# Substitutions in a minibinder against translation initiation factor IF-3

The target was translation initiation factor IF-3.

Target sequence: MLSEVNKISKNFAINQEIREKEVRLISSTGEQLGVVSGRDAQRMADEAELDLVMISPNAKPPVCKIMDYGKFIYEQSKKEKEAKKKQKVISVKEIRVSPTIEKHDLEIKAKNAKKFLEAGDKVKITVRFRGREAEHSHVGVKILDSFLAQLEEVCSVEKPAKLEGRNMIMILAPKKA

Starting minibinder: SLPLIREKVRVRKAYRKEFIKLVQEIVRRGGEGTPNLQRKAEFLFEEMRKTKRQITEEKRKLQ

This is the structural model for those sequences.
Amino acid sequence: MLSEVNKISKNFAINQEIREKEVRLISSTGEQLGVVSGRDAQRMADEAELDLVMISPNAKPPVCKIMDYGKFIYEQSKKEKEAKKKQKVISVKEIRVSPTIEKHDLEIKAKNAKKFLEAGDKVKITVRFRGREAEHSHVGVKILDSFLAQLEEVCSVEKPAKLEGRNMIMILAPKKA
Amino acid sequence: SLPLIREKVRVRKAYRKEFIKLVQEIVRRGGEGTPNLQRKAEFLFEEMRKTKRQITEEKRKLQ
């Protein structure tokens, strides 16, 4: 469920929509001007060529601020759009193989990796060794070289093959077009 | 001149009203709007800034 915090700015009552007899007024610079009539608040906003905006309708009396409302909601919408963009999670798809993988099975795995890379995802390819297989890690290098050869047109190597414990890991990133 | 200043203030006020309606429509559509709405909002935003600069400069000429 998306939280309410990701919504673009709240729709405030502005200008002629504000009919309260008295409001607590905040100036465009943030100065508290005290409680004034709704008419005087609107007049002050008009003289400044700005808007009267009811920012706290449930306060007693309601709180209003003089501001450029169009600029406020526009800049808020741009901030939220940029924040959503920065929160995008980079997807890394993991493909696991054994050091004894047969050629046609490796080709199937490479075909799947190609799809992930074409979709913009990174691929983490892991050769998992069991028991004494780790003593022959050069087999993992050969497998990963064969795997990479099938993907040359769609990827670049972000992290080269490295043995980490009993796993030999290589990370591939999509090729920049 | 004072008549020129009054005209630019009037034009800018119209831009401000239109801009608020446009941005409210973008927000109503989930914050994205269409490419056309986004371009129009950017255009109006820049026109309001330009008009404000012109008003400020014309007022300085009266000093």

No binder here was made or assayed; structures and outcomes alike are predictions.

## 1. Arg16Lys + Ile20Leu

Arg16Lys + Ile20Leu ranked far lower than the starting design and was dropped. In the binder's first helix, Arg16 had formed a salt bridge with target Asp51 and lain against Leu50, hydrogen-bonding to its backbone, while Ile20 had rested on target Ile14. The variant could not be placed reliably on the target, and either substitution could have been responsible.

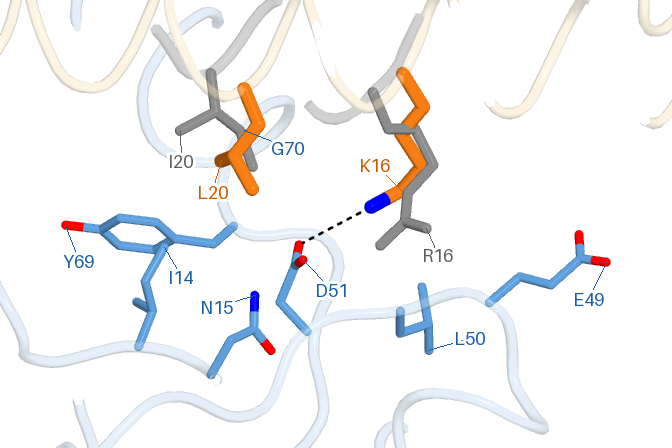
Arg16Lys + Ile20Leu near target Ile14, Leu50 and Asp51, with old side chains gray, new ones orange and target residues blue. These views use one predicted model apiece and draw its polar contacts as dashes; the description keeps to bonds found in a majority of the models.

## 2. Phe45His

Phe45His was predicted to bind much worse than the starting design, which was retained. Phe45, in the binder's second helix, had leaned against target Lys71 and Tyr74; with histidine, the binding arrangement became uncertain. The smaller, more polar ring probably made a poor partner for the tyrosine ring and the lysine's hydrocarbon stem.

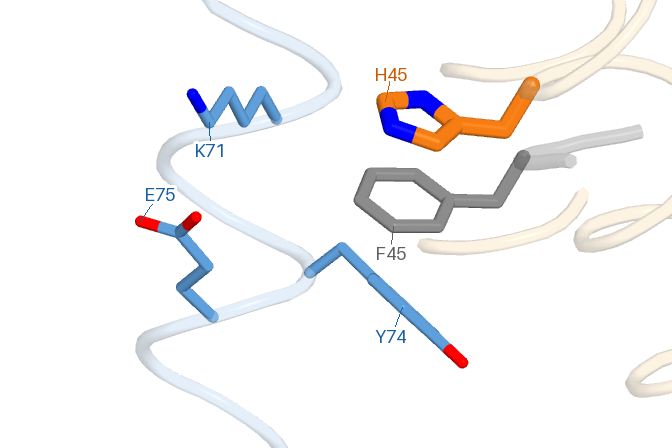
Phe45His beside target Lys71, Tyr74 and Glu75.

## 3. Gln38Glu

Gln38Glu ranked higher and became the best design so far. The glutamine, in the second helix, had made no lasting contact, whereas glutamate formed a salt bridge with target Lys81. Adding a complementary charge with almost no change in size likely explained the gain. Binder Ile20 also picked up a contact with target Gly70.

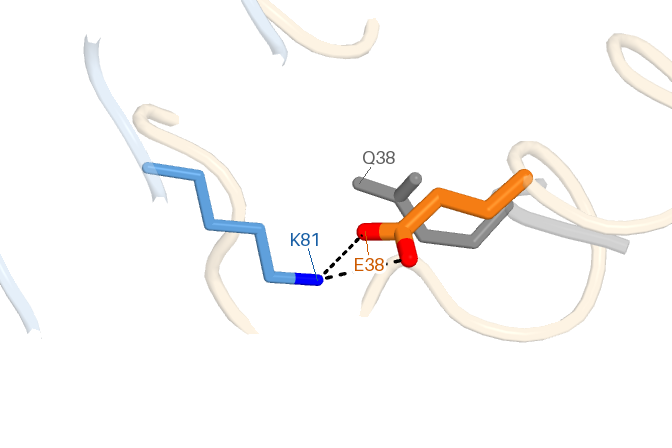
Gln38Glu with target Lys81.

## 4. Val9Glu

Val9Glu was expected to hurt binding greatly and was discarded. Valine, in the first helix, had only grazed target Glu49. The substitution set a second carboxylate near that acidic residue, suggesting that repulsion can be costly even where the original contact is light.

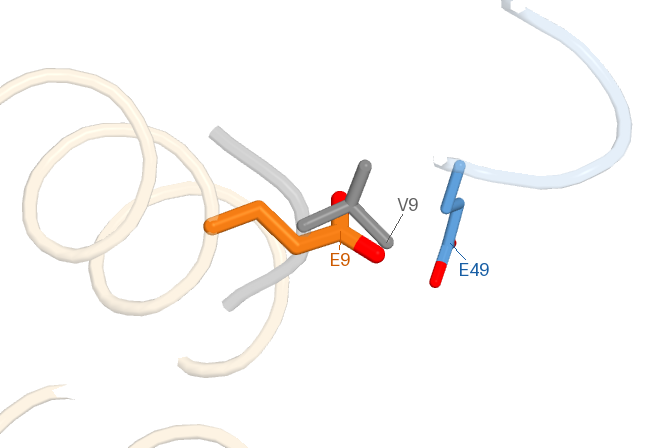
Val9Glu with target Glu49.

## 5. Gln24Glu + Glu38Gln

With Gln24Glu + Glu38Gln, predicted affinity was lower than for the best design so far, and neither was kept. Binder position 24, in the first helix, brushed target Tyr69 and Ile73 with either side chain. Restoring Gln38 removed the salt bridge to target Lys81, a plausible cause given variant 3, though Glu24 may have contributed. Elsewhere, binder Lys52 gained a salt bridge with target Glu49, and binder Ile20 lost its contact with target Gly70.

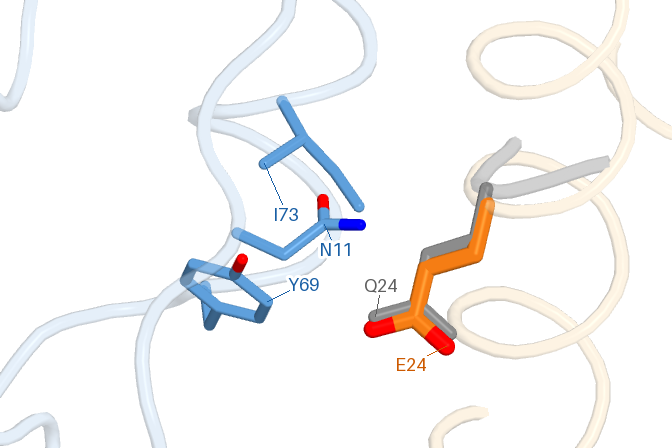
Gln24Glu near target Asn11, Tyr69 and Ile73.

## 6. Glu38Arg

Glu38Arg ranked far lower, so glutamate stayed. Arginine lay against target Lys81, but the salt bridge gave way to two neighboring positive charges. The order at this position, glutamate above glutamine and well above arginine, pointed to a preference for negative charge.

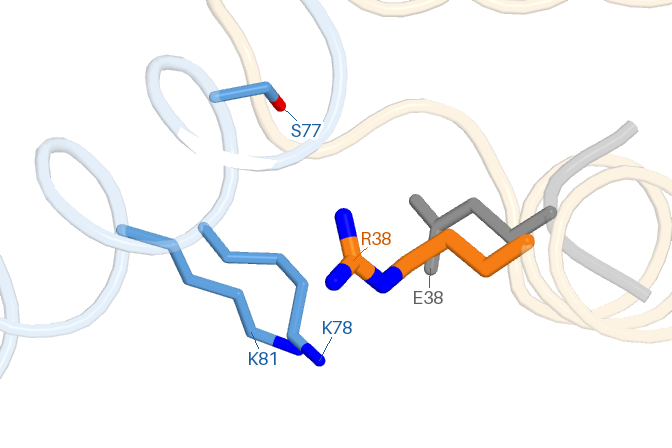
Glu38Arg beside target Ser77, Lys78 and Lys81.

## 7. Arg12Tyr + Gln24Arg

The Arg12Tyr + Gln24Arg variant was expected to be a weaker binder and was set aside. In the first helix, Arg12 had made glancing contact with target Glu49, and tyrosine found no stable partner. Arg24 engaged more than glutamine had, reaching target Phe12 with a hydrogen bond to its backbone, touching Ile14 and forming a salt bridge with Glu17. These gains did not explain the decline; a cost at position 12 may have outweighed them.

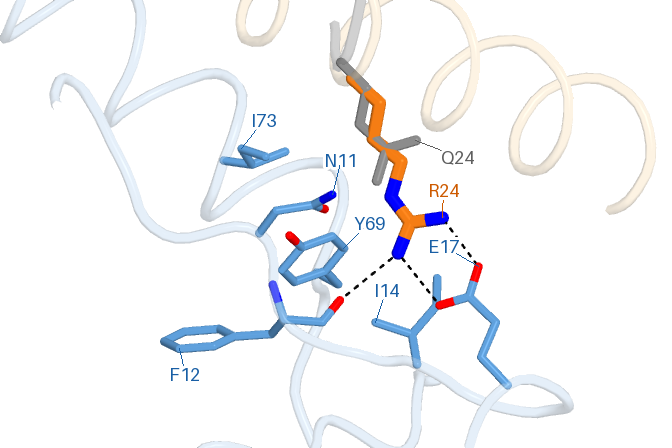
Gln24Arg near target Phe12, Ile14 and Glu17.

## 8. Phe19Leu + Gln24Arg

Phe19Leu + Gln24Arg was predicted to bind better, and both substitutions joined Glu38 in the best design so far. Leu19, in the first helix, preserved phenylalanine's contacts with target Gly70 and Tyr74 using less bulk. Arg24 replaced glutamine's faint contacts with a hydrogen bond to the target's Phe12 backbone and a salt bridge to Glu17.

Binder Arg12 gained a salt bridge with target Asp68, and binder Ala41 met target Tyr74. Binder Arg16 settled against target Asp51 but lost its hydrogen bond to the Leu50 backbone. The gain could not be assigned to either substitution alone.

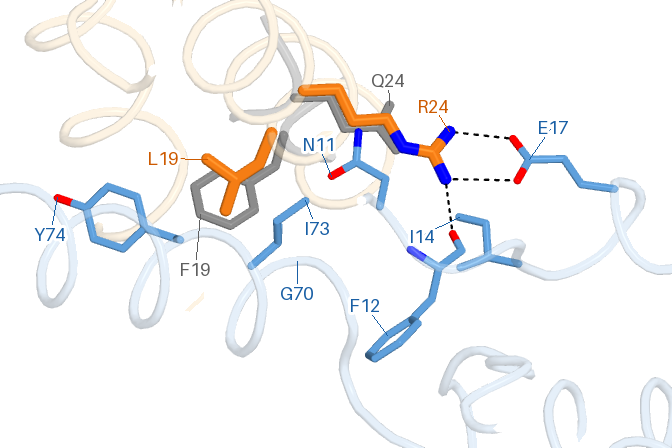
Phe19Leu + Gln24Arg among target Phe12, Glu17, Gly70 and Tyr74.

## 9. Ile20Tyr

Predicted affinity was much lower with Ile20Tyr, which was rejected. Isoleucine had nestled among target Ile14, Tyr69 and Gly70, and the variant had no dependable placement. The site probably lacked room for a long, rigid ring with a polar tip.

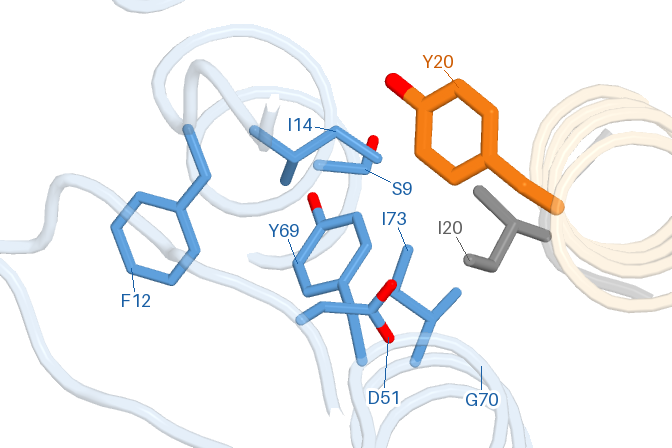
Ile20Tyr among target Ile14, Tyr69 and Gly70.

## 10. Arg24Glu

Arg24Glu ranked lower, and arginine was retained. The hydrogen bond to the target's Phe12 backbone and the salt bridge with Glu17 disappeared, leaving marginal contacts with target Asn11, Tyr69 and Ile73. This single substitution supported a role for arginine's reach, positive charge and hydrogen-bond donors, all of which glutamate lacks.

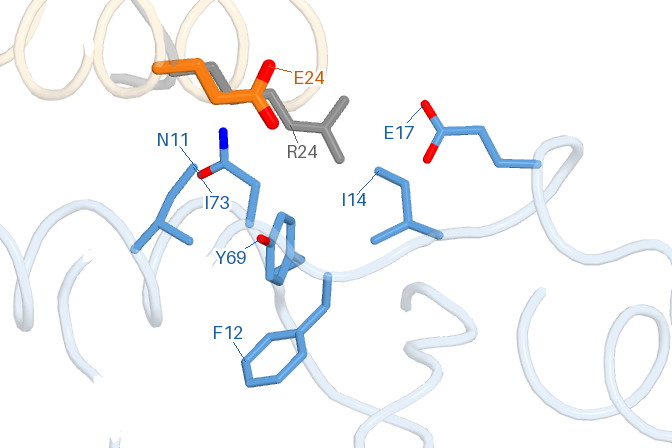
Arg24Glu near target Asn11, Phe12 and Glu17.

## 11. Glu42Asp

Glu42Asp was expected to help and was carried into the best design so far. Glutamate, in the second helix, had merely skimmed target Tyr74. Aspartate hydrogen-bonded to that tyrosine and formed a salt bridge with target Lys78. Since the charge was unchanged, the shorter side chain presumably positioned its carboxylate better for both partners.

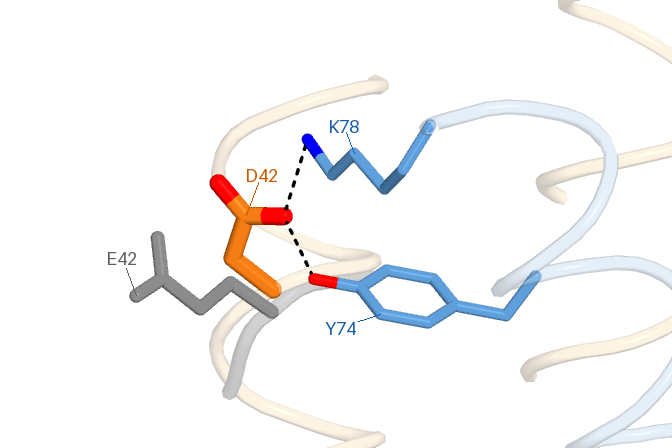
Glu42Asp with target Tyr74 and Lys78.

## 12. Val9Arg + Ile26Thr

Val9Arg + Ile26Thr was predicted to bind worse and was dropped. Like valine, arginine rested against target Glu49, forming no salt bridge despite its opposite charge. Farther along the first helix, threonine lost the slight contact Ile26 had made with target Ser77. These small differences did not reveal which substitution hurt.

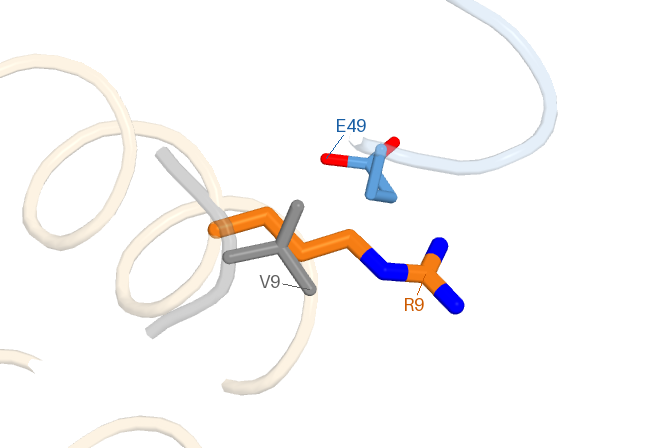
Val9Arg with target Glu49.

## 13. Arg12Asp + Arg24Phe

Arg12Asp + Arg24Phe ranked lower, so both arginines stayed. Asp12 put a negative charge near target Asp68 in place of a salt bridge. Phe24 lay against target Ile8, Lys10, Asn11 and Ile73, but gave up arginine's hydrogen bonds to Asn11 and the Phe12 backbone, its Ile14 contact and its Glu17 salt bridge.

Binder Lys52 now paired with target Asp68, binder Arg16 shifted its packing from target Asp51 to Asp68, and binder Ile20 lost target Ile14. The new contacts apparently failed to offset the losses, though the two substitutions' effects could not be separated.

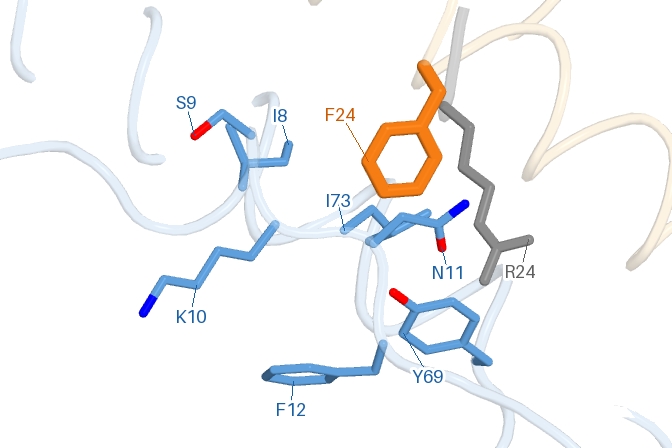
Arg24Phe near target Ile8, Lys10, Asn11 and Ile73.

## 14. Ala41Ile

Ala41Ile was expected to hurt and was not adopted. Both side chains reached target Tyr74 from the second helix, and binder Glu38 gained a hydrogen bond to that tyrosine. However, binder Leu19 lost contact with it, binder Arg12 lost its salt bridge to target Asp68, and binder Arg16 no longer pressed against target Asp51. The extra bulk may have shifted the binder enough to disturb distant contacts.

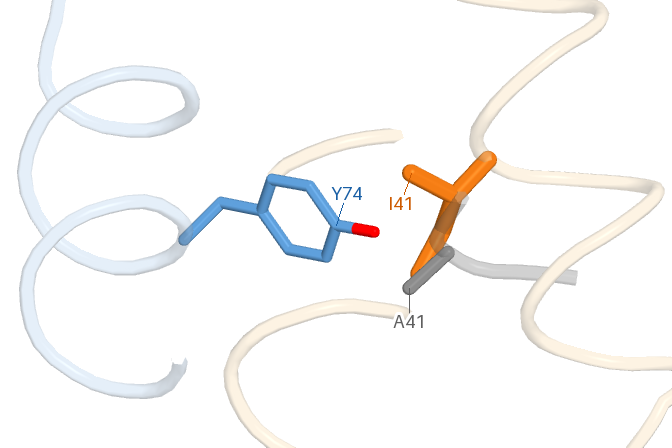
Ala41Ile with target Tyr74.

## 15. Val9Ile

Val9Ile ranked about level with the best design so far, and valine was kept. Both branched, nonpolar side chains sat against target Glu49, so the additional carbon seemed to be tolerated without offering anything new.

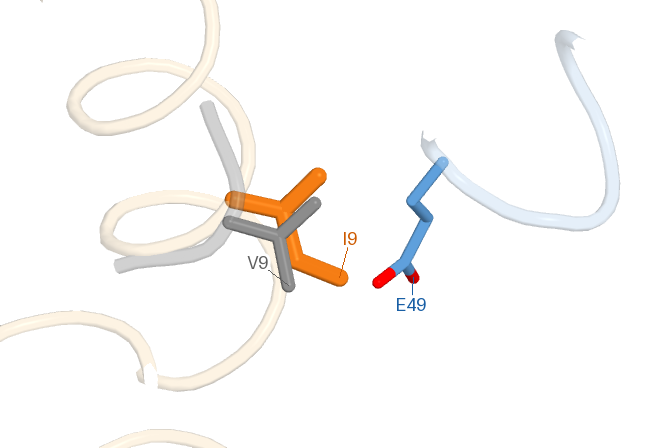
Val9Ile with target Glu49.

## 16. Phe45Leu

Phe45Leu lowered predicted affinity and was discarded. Leucine still met target Lys71 and Tyr74, but binder Arg16, Leu19 and Ile20 lost their packing against target Asp51, Tyr74 and Gly70, respectively. Target Tyr74 gained a contact with binder Ile26 and a hydrogen bond with the backbone of binder Glu38. Together with the histidine variant, this suggested that the site favored a large, nonpolar ring.

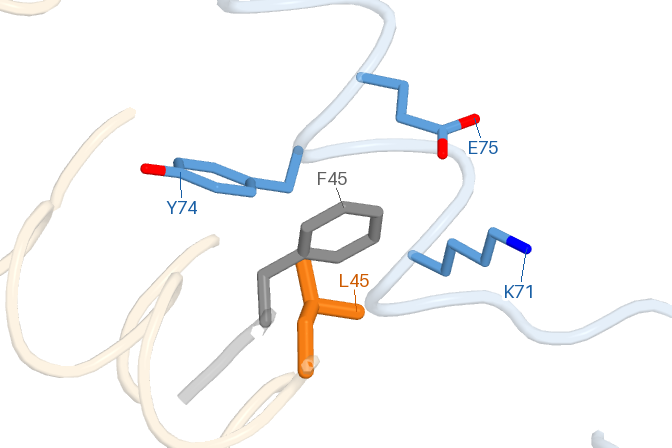
Phe45Leu beside target Lys71, Tyr74 and Glu75.

## Final design

Variant 11 was the best overall. It carried Phe19Leu + Gln24Arg + Gln38Glu + Glu42Asp, ranked far higher than the starting design and had a confidently predicted interface.

Final sequence: SLPLIREKVRVRKAYRKELIKLVREIVRRGGEGTPNLERKADFLFEEMRKTKRQITEEKRKLQ

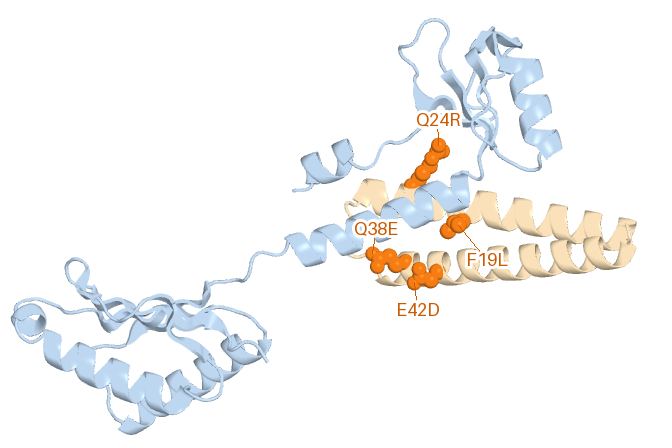
The whole final complex, with the target pale blue, the binder pale orange and side chains that differ from the start as orange spheres.

## What this target wants from a binder

The predictions favored a closely fitted nonpolar center, with binder Leu19, Ile20, Val23, Ala41 and Phe45 covering the target helix from Tyr69 to Tyr74. Size appeared important: isoleucine ranked above tyrosine at 20, alanine above isoleucine at 41, and phenylalanine above leucine or histidine at 45. Leu19 was never assessed alone, and Val23 was never varied.

Around that center, they favored complementary charges. On the binder's second helix, Glu38 and the short Asp42 paired with target Lys81 and Lys78. On the first, Arg12, Arg16 and Arg24 paired with target Asp68, Asp51 and Glu17. Single substitutions supported the choices at 24, 38 and 42, whereas 12 and 16 changed only alongside other positions. Binder position 9 accepted valine or isoleucine.

The predictions argued against like charges beside target Glu49 or Lys81, replacing those arginines, adding bulk at binder positions 20 or 41, and using a smaller or more polar side chain at 45.